Researcher: The target is the NIF system FeS cluster assembly NifU C-terminal domain-containing protein, or one domain of it: MEEKINAALADVRQVLARDGGDIELVEVTGDNIARVRLMGHCAGCPGARMTLKGIVEQILQEAVPEIKGVEAVD

The starting design is an 88-residue minibinder: NEAERRFQKLLRELKKKVDKTDEKKVTKKNVKEFKKILEKMSDIAQNHSYFSEDEKFYMRKLVNLVELYIKEGKYRAMLKVLKFWLSQ

Computed backbone of the complex, before any changes:
């Protein structure tokens, strides 16, 4: 599961890196919530953070249907 | 103003095309059409101070992600992302 999640996040990471951002998987909870951390330039844009979280959730659920949601952590 | 009006017209056009596209039937032609509209919207956003830095950032990242998904053949994922974004 985490291997597939990290593969899906690689696409997101490629896109974010162009502007000095990054994303990492912190953990997958027992109820299949992927906890991720947004880092760098994109972490400081509140509106972008909410939209990026939702977009990441769509990406992860397409790649790993078992994922029930995504949480952004500090 | 004129830049905002053109942006909104393109947004409405994109939403129409995306809304009528079935996830099981999304084609390469569909996704290239979506990309073209998004690129026009991003060009407007980047070139006019009317748009905030957050809006410019969103448009760049969305275009970059769409380009990557077309290259990788991930058309259904692209459609899901666009449907989510358009619902915001």
């Amino acid at each position: 599961m985490e291997e597939k999640i990290n593969a899906a996040l690689a696409d997101v990471r490629q896109v974010l890196a162009r502007d000095g951002g990054d994303i990492e998987l912190v953990e997958v909870t027992g109820d299949n919530i992927a906890r991720v951390r947004l880092m760098g330039h994109c972490a400081g844009c509140p509106g972008a953070r909410m939209t990026l979280k939702g977009i990441v959730e769509q990406i992860l659920q397409e790649a790993v249907p078992e994922i029930k949601g995504v949480e952004a952590v500090d | 103003n004129e830049a905002e009006r053109r942006f909104q017209k393109l947004l409405r056009e994109l939403k129409k095309k995306v809304d009528k596209t079935d996830e099981k039937k999304v084609t390469k032609k569909n996704v290239k059409e979506f990309k073209k509209i998004l690129e026009k919207m991003s060009d407007i956003a980047q070139n006019h101070s009317y748009f905030s830095e957050d809006e410019k950032f969103y448009m760049r990242k969305l275009v970059n992600l769409v380009e990557l998904y077309i290259k990788e053949g991930k058309y259904r994922a692209m459609l899901k992302v666009l449907k989510f974004w358009l619902s915001q």

Where do they meet?

Modeller: Binder helices 3 and 4 cover a mostly helical site. There the target offers hydrophobic residues, including V12, V15, L16, L52, I55 and I59, alongside charged D11, R18, D19 and E62. All structures and outcomes here are computed predictions, with no experimental check.

Researcher: What does K to F at binder position 61 do?

Modeller: K61, on helix 3, lies against target V15, hydrogen-bonds to its backbone and forms a salt bridge with target D19. With phenylalanine, predicted affinity increases greatly, and this variant becomes the incumbent, the design that further mutations build on. The ring nestles among target V12, V15, L16, L52 and I55. Burying that hydrophobic patch probably outweighs the lost polar bonds.

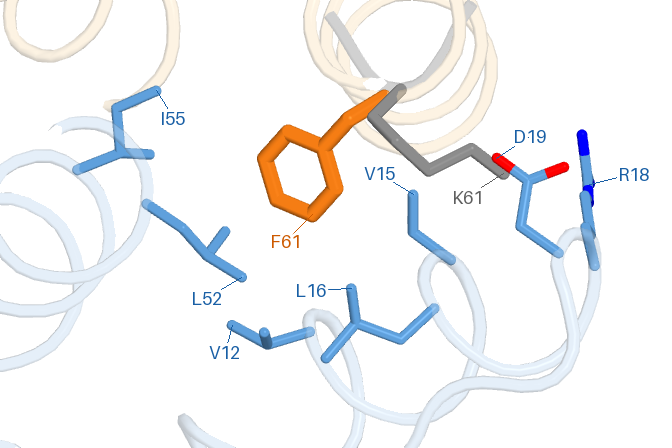
K to F at position 61, with the old side chain gray, the new one orange, and target V12, V15, L16, D19, L52 and I55 blue. Throughout, dashed lines are the polar contacts of just the one model drawn; some don't hold up in repeat predictions, and the text doesn't count them.

Researcher: And L to T at position 68?

Modeller: L68, further along helix 3, rests against target D11 and Q14. The mutation is predicted to diminish binding sharply. Threonine keeps only the D11 contact, so it is probably too short and polar to cover this surface.

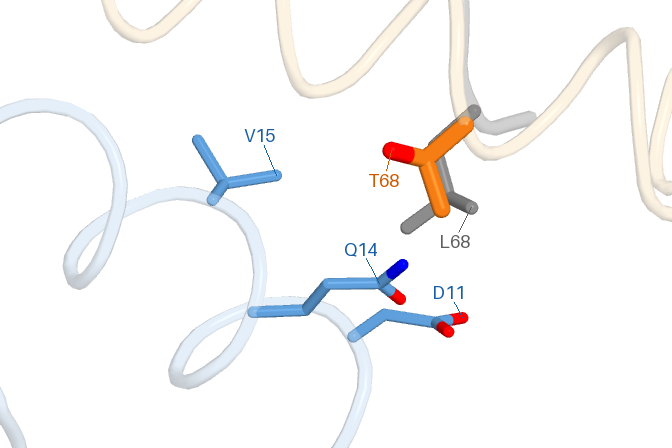
L to T at position 68, with target D11, Q14 and V15.

Researcher: What about Y to R at position 69?

Modeller: Y69 leans on target D11. Predicted affinity decreases steeply. Arginine only grazes target I59 and E62, and binder R76 loses its salt bridge to E62. A flexible, charged chain seems a poor substitute for the ring's packing.

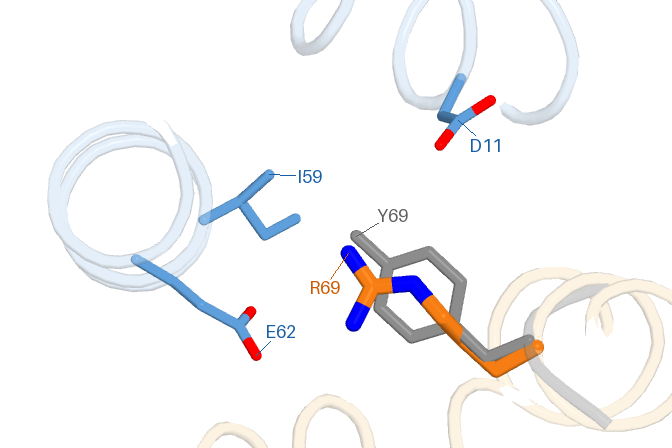
Y to R at position 69, with target D11, I59 and E62.

Researcher: How does D to E at the binder's own position 19 fare?

Modeller: This helix 1 residue has no lasting contact with the target. Predicted affinity is essentially unchanged, so the incumbent stays. Glutamate keeps the charge and also stays clear of the target, which likely explains it.

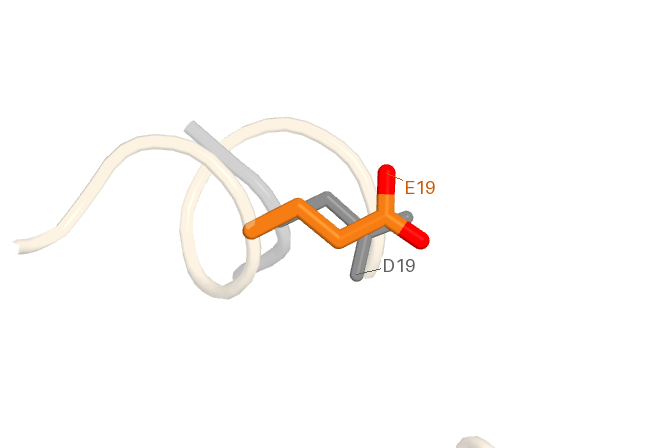
D to E at binder position 19, with no target residue nearby.

Researcher: And V to A at position 66?

Modeller: V66 sits on helix 3 without engaging the target. Alanine is predicted to boost binding and joins the incumbent. It makes no stable contact either, although binder R76 gains packing against target E62 and binder F57 leaves target C42. These shifts don't clearly explain the gain.

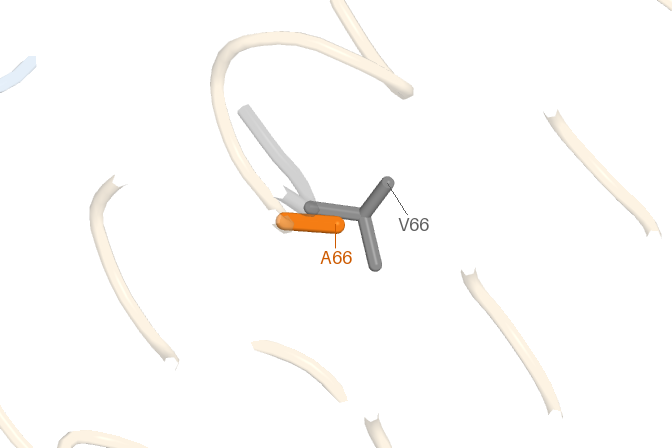
V to A at position 66, with no target residue nearby.

Researcher: What happens with L to M at position 68?

Modeller: In place of the leucine on target D11 and Q14, methionine decreases predicted affinity. It keeps both contacts and adds target V15, but binder Y58 loses its hydrogen bonds to the target backbone at G47 and A48. Taken with threonine, this suggests that leucine's particular shape matters more than reach.

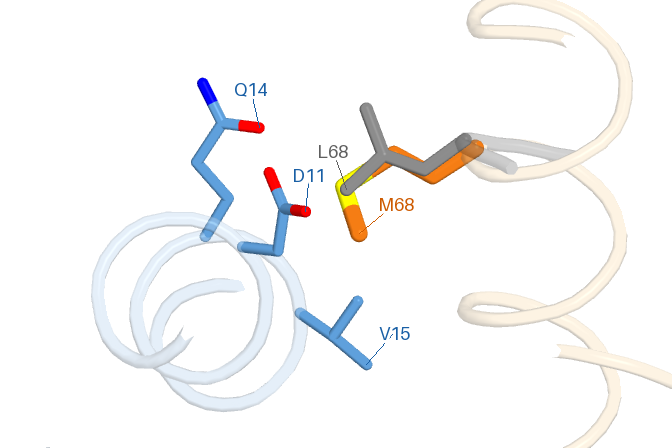
L to M at position 68, with target D11, Q14 and V15.

Researcher: And F to Y at position 61?

Modeller: F61 occupies the patch of target V12, V15, L16, L52 and I55. Predicted affinity decreases greatly. Tyrosine loses V12 while keeping the rest, and its hydroxyl is probably costly to bury among nonpolar side chains.

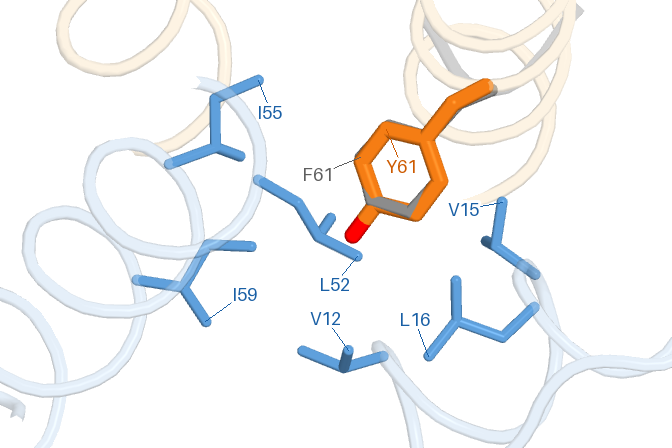
F to Y at position 61, with target V12, V15, L16, L52, I55 and I59.

Researcher: What about E to R at position 67 together with E to Q at position 72?

Modeller: On helix 3, E67 forms a salt bridge with target R18, while E72 sits near the like charge of target D11. Predicted affinity holds about level, and neither mutation is kept. Q72 hydrogen-bonds to D11, but R67 finds no steady partner and binder N64 loses its hydrogen bond to R18. The gain and losses may cancel.

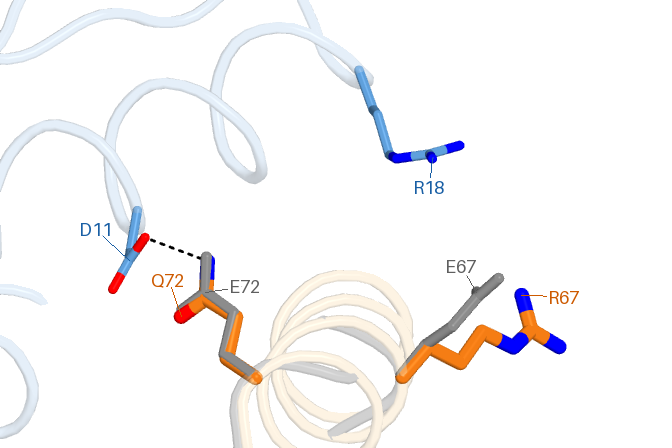
E to R at position 67 and E to Q at position 72, with target D11 and R18.

Researcher: How about F to N at position 84?

Modeller: F84, on helix 4, covers target G54, I55 and Q58. This variant is predicted to diminish binding severely. Asparagine merely brushes G54 and Q58, and binder R76 and V81 lose contacts too. Glycine leaves an open stretch of helix surface, which a broad ring likely covers better.

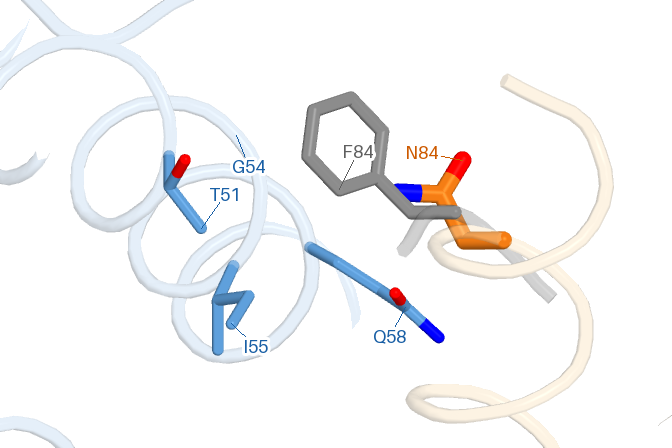
F to N at position 84, with target T51, G54, I55 and Q58.

Researcher: And Y to M at position 58 with E to K at position 72?

Modeller: Y58, on helix 3, touches target A48 and T51 and hydrogen-bonds to T51 and the backbone of G47 and A48. E72 still faces target D11. Predicted affinity increases, making this variant the incumbent. M58 fits against target A48, T51 and I55, while K72 forms a salt bridge with D11. Hydrophobic packing, turning repulsion into attraction, or both could be responsible, since neither mutation appears alone.

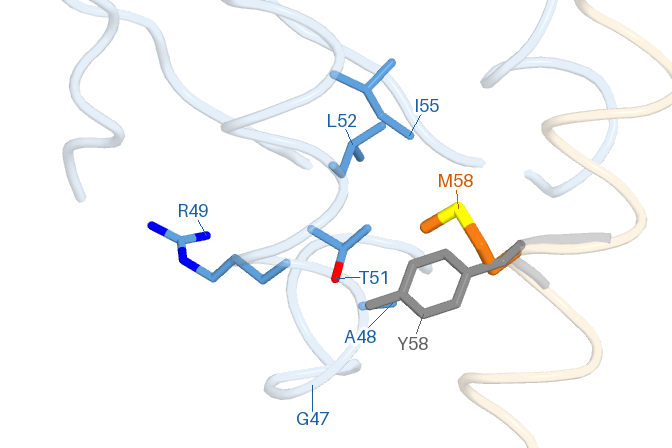
Y to M at position 58, with target G47, A48, T51, L52 and I55.

Researcher: What does F to Y at position 57 do?

Modeller: F57, on helix 3, contacts target L16, D19, C42 and A48. Predicted binding hardly moves, so phenylalanine stays. Tyrosine trades L16 for target H41 and L52. This partly polar setting may accommodate a hydroxyl more readily than the one around binder position 61.

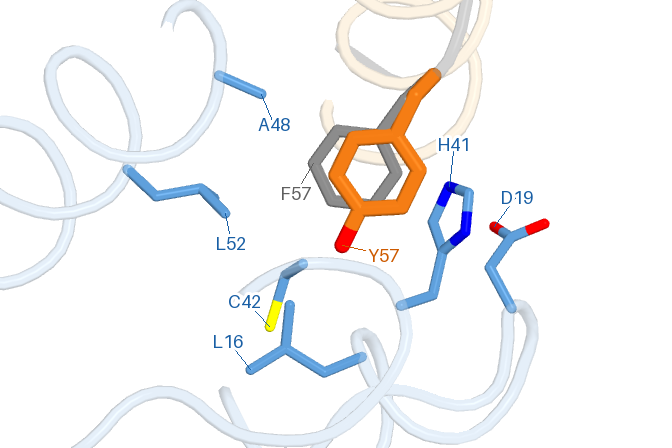
F to Y at position 57, with target L16, D19, H41, C42, A48 and L52.

Researcher: And F to N at position 57 plus L to W at position 62?

Modeller: F57 has those same contacts, and nearby L62 only skims target I55. The pair is predicted to diminish binding. N57 swaps the ring's packing for a hydrogen bond to target H41. W62 presses on I55, while binder M58 loses target T51 and I55. Either lost nonpolar surface or crowding by tryptophan could be the cause.

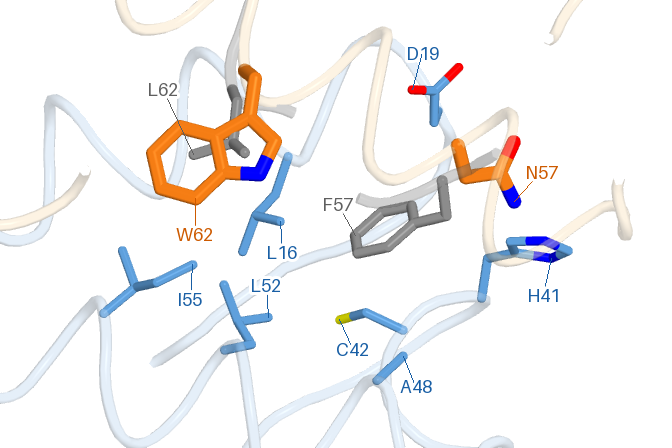
F to N at position 57 and L to W at position 62, with target L16, D19, H41, C42, A48 and I55.

Researcher: What about R to M at position 76 with V to L at position 81?

Modeller: Both are on helix 4, where R76 makes a salt bridge with target E62 and V81 touches target I55 and I59. Predicted affinity decreases. M76 has no stable hold on the target, while L81 adds target Q58. Losing the charge pair is a plausible cause, though leucine's bulk may contribute.

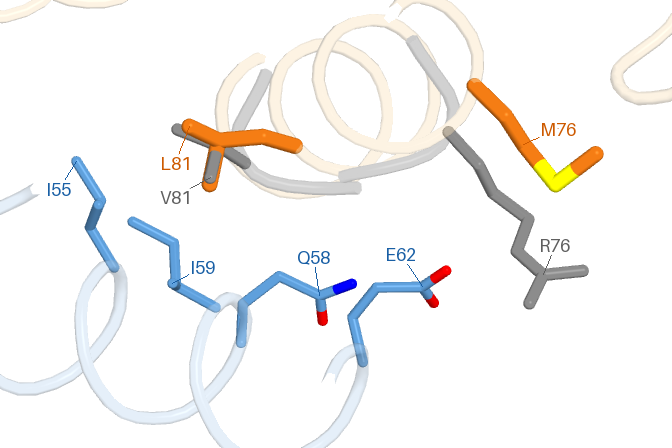
R to M at position 76 and V to L at position 81, with target I55, Q58, I59 and E62.

Researcher: How does F to I at position 57 compare?

Modeller: Replacing the ring that meets target L16, D19, C42 and A48 leaves predicted affinity about the same, and the incumbent stands. Isoleucine touches target H41, C45 and A48, suggesting that several sizeable, mostly nonpolar shapes can serve here.

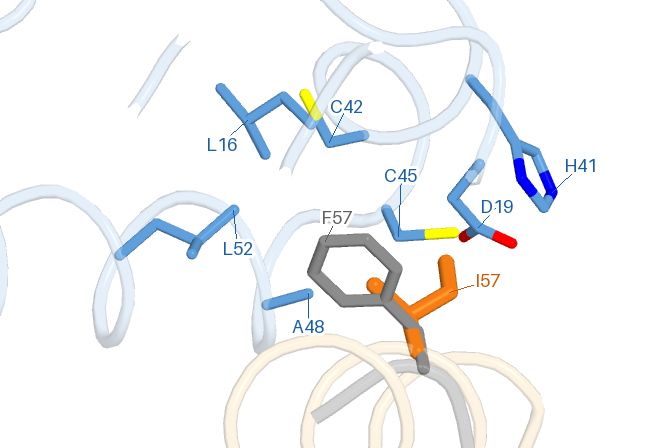
F to I at position 57, with target L16, D19, H41, C42, C45 and A48.

Researcher: And D to E at position 54?

Modeller: D54, early in helix 3, lies against target C45, G47 and A48 and hydrogen-bonds to the G47 backbone. There is no appreciable change in predicted binding, so aspartate remains. Glutamate retains only the packing against G47, implying that the other contacts add little or are offset elsewhere.

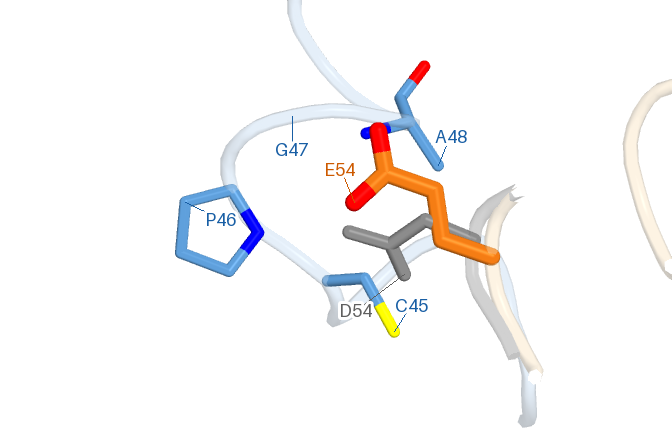
D to E at position 54, with target C45, P46, G47 and A48.

Researcher: What about F to L at position 84?

Modeller: In the incumbent, F84 spans target T51, G54, I55 and Q58. With leucine, predicted affinity decreases. It reaches only G54 and I55. As with asparagine, reduced coverage is the likely cost, perhaps softened here because leucine is hydrophobic.

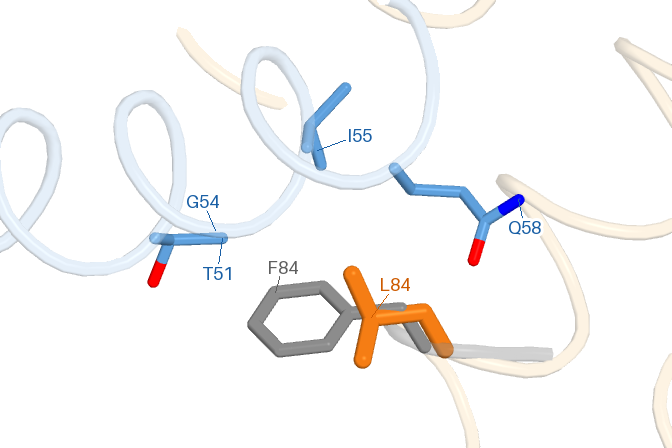
F to L at position 84, with target T51, G54, I55 and Q58.

Researcher: Which design is best overall?

Modeller: The one combining Y to M at position 58, K to F at position 61, V to A at position 66 and E to K at position 72. Its modelled interface is confident, and predicted affinity increases greatly over the start. Its sequence is: NEAERRFQKLLRELKKKVDKTDEKKVTKKNVKEFKKILEKMSDIAQNHSYFSEDEKFMMRFLVNLAELYIKKGKYRAMLKVLKFWLSQ

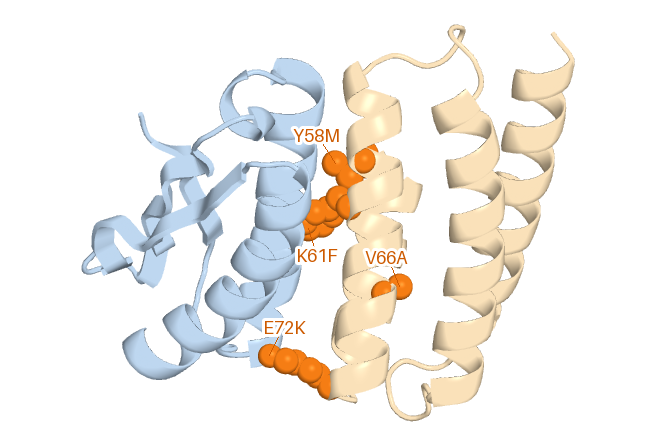
The final complex, with the target pale blue, the binder pale orange and side chains that differ from the start as orange spheres.

Researcher: So what does this target want from a binder?

Modeller: The predictions favor a hydrophobic center with complementary charges around it. On the binder, that means phenylalanine at 61 for the nonpolar patch, leucine at 68, tyrosine at 69 and a broad ring at 84. Methionine at 58 with lysine at 72 is favored as a pair, and alanine at 66 helps for unclear reasons. The best design sets K72 and K74 against target D11, R76 and K80 against target E62, R60 against target D19, and E67 against target R18. Position 57 tolerates phenylalanine, tyrosine or isoleucine, and 54 accepts either acidic residue.

The predictions argue against a charge or hydroxyl at 61, threonine or methionine at 68, arginine at 69 and smaller side chains at 84. They also disfavor the binder combinations N57 with W62, and M76 with L81.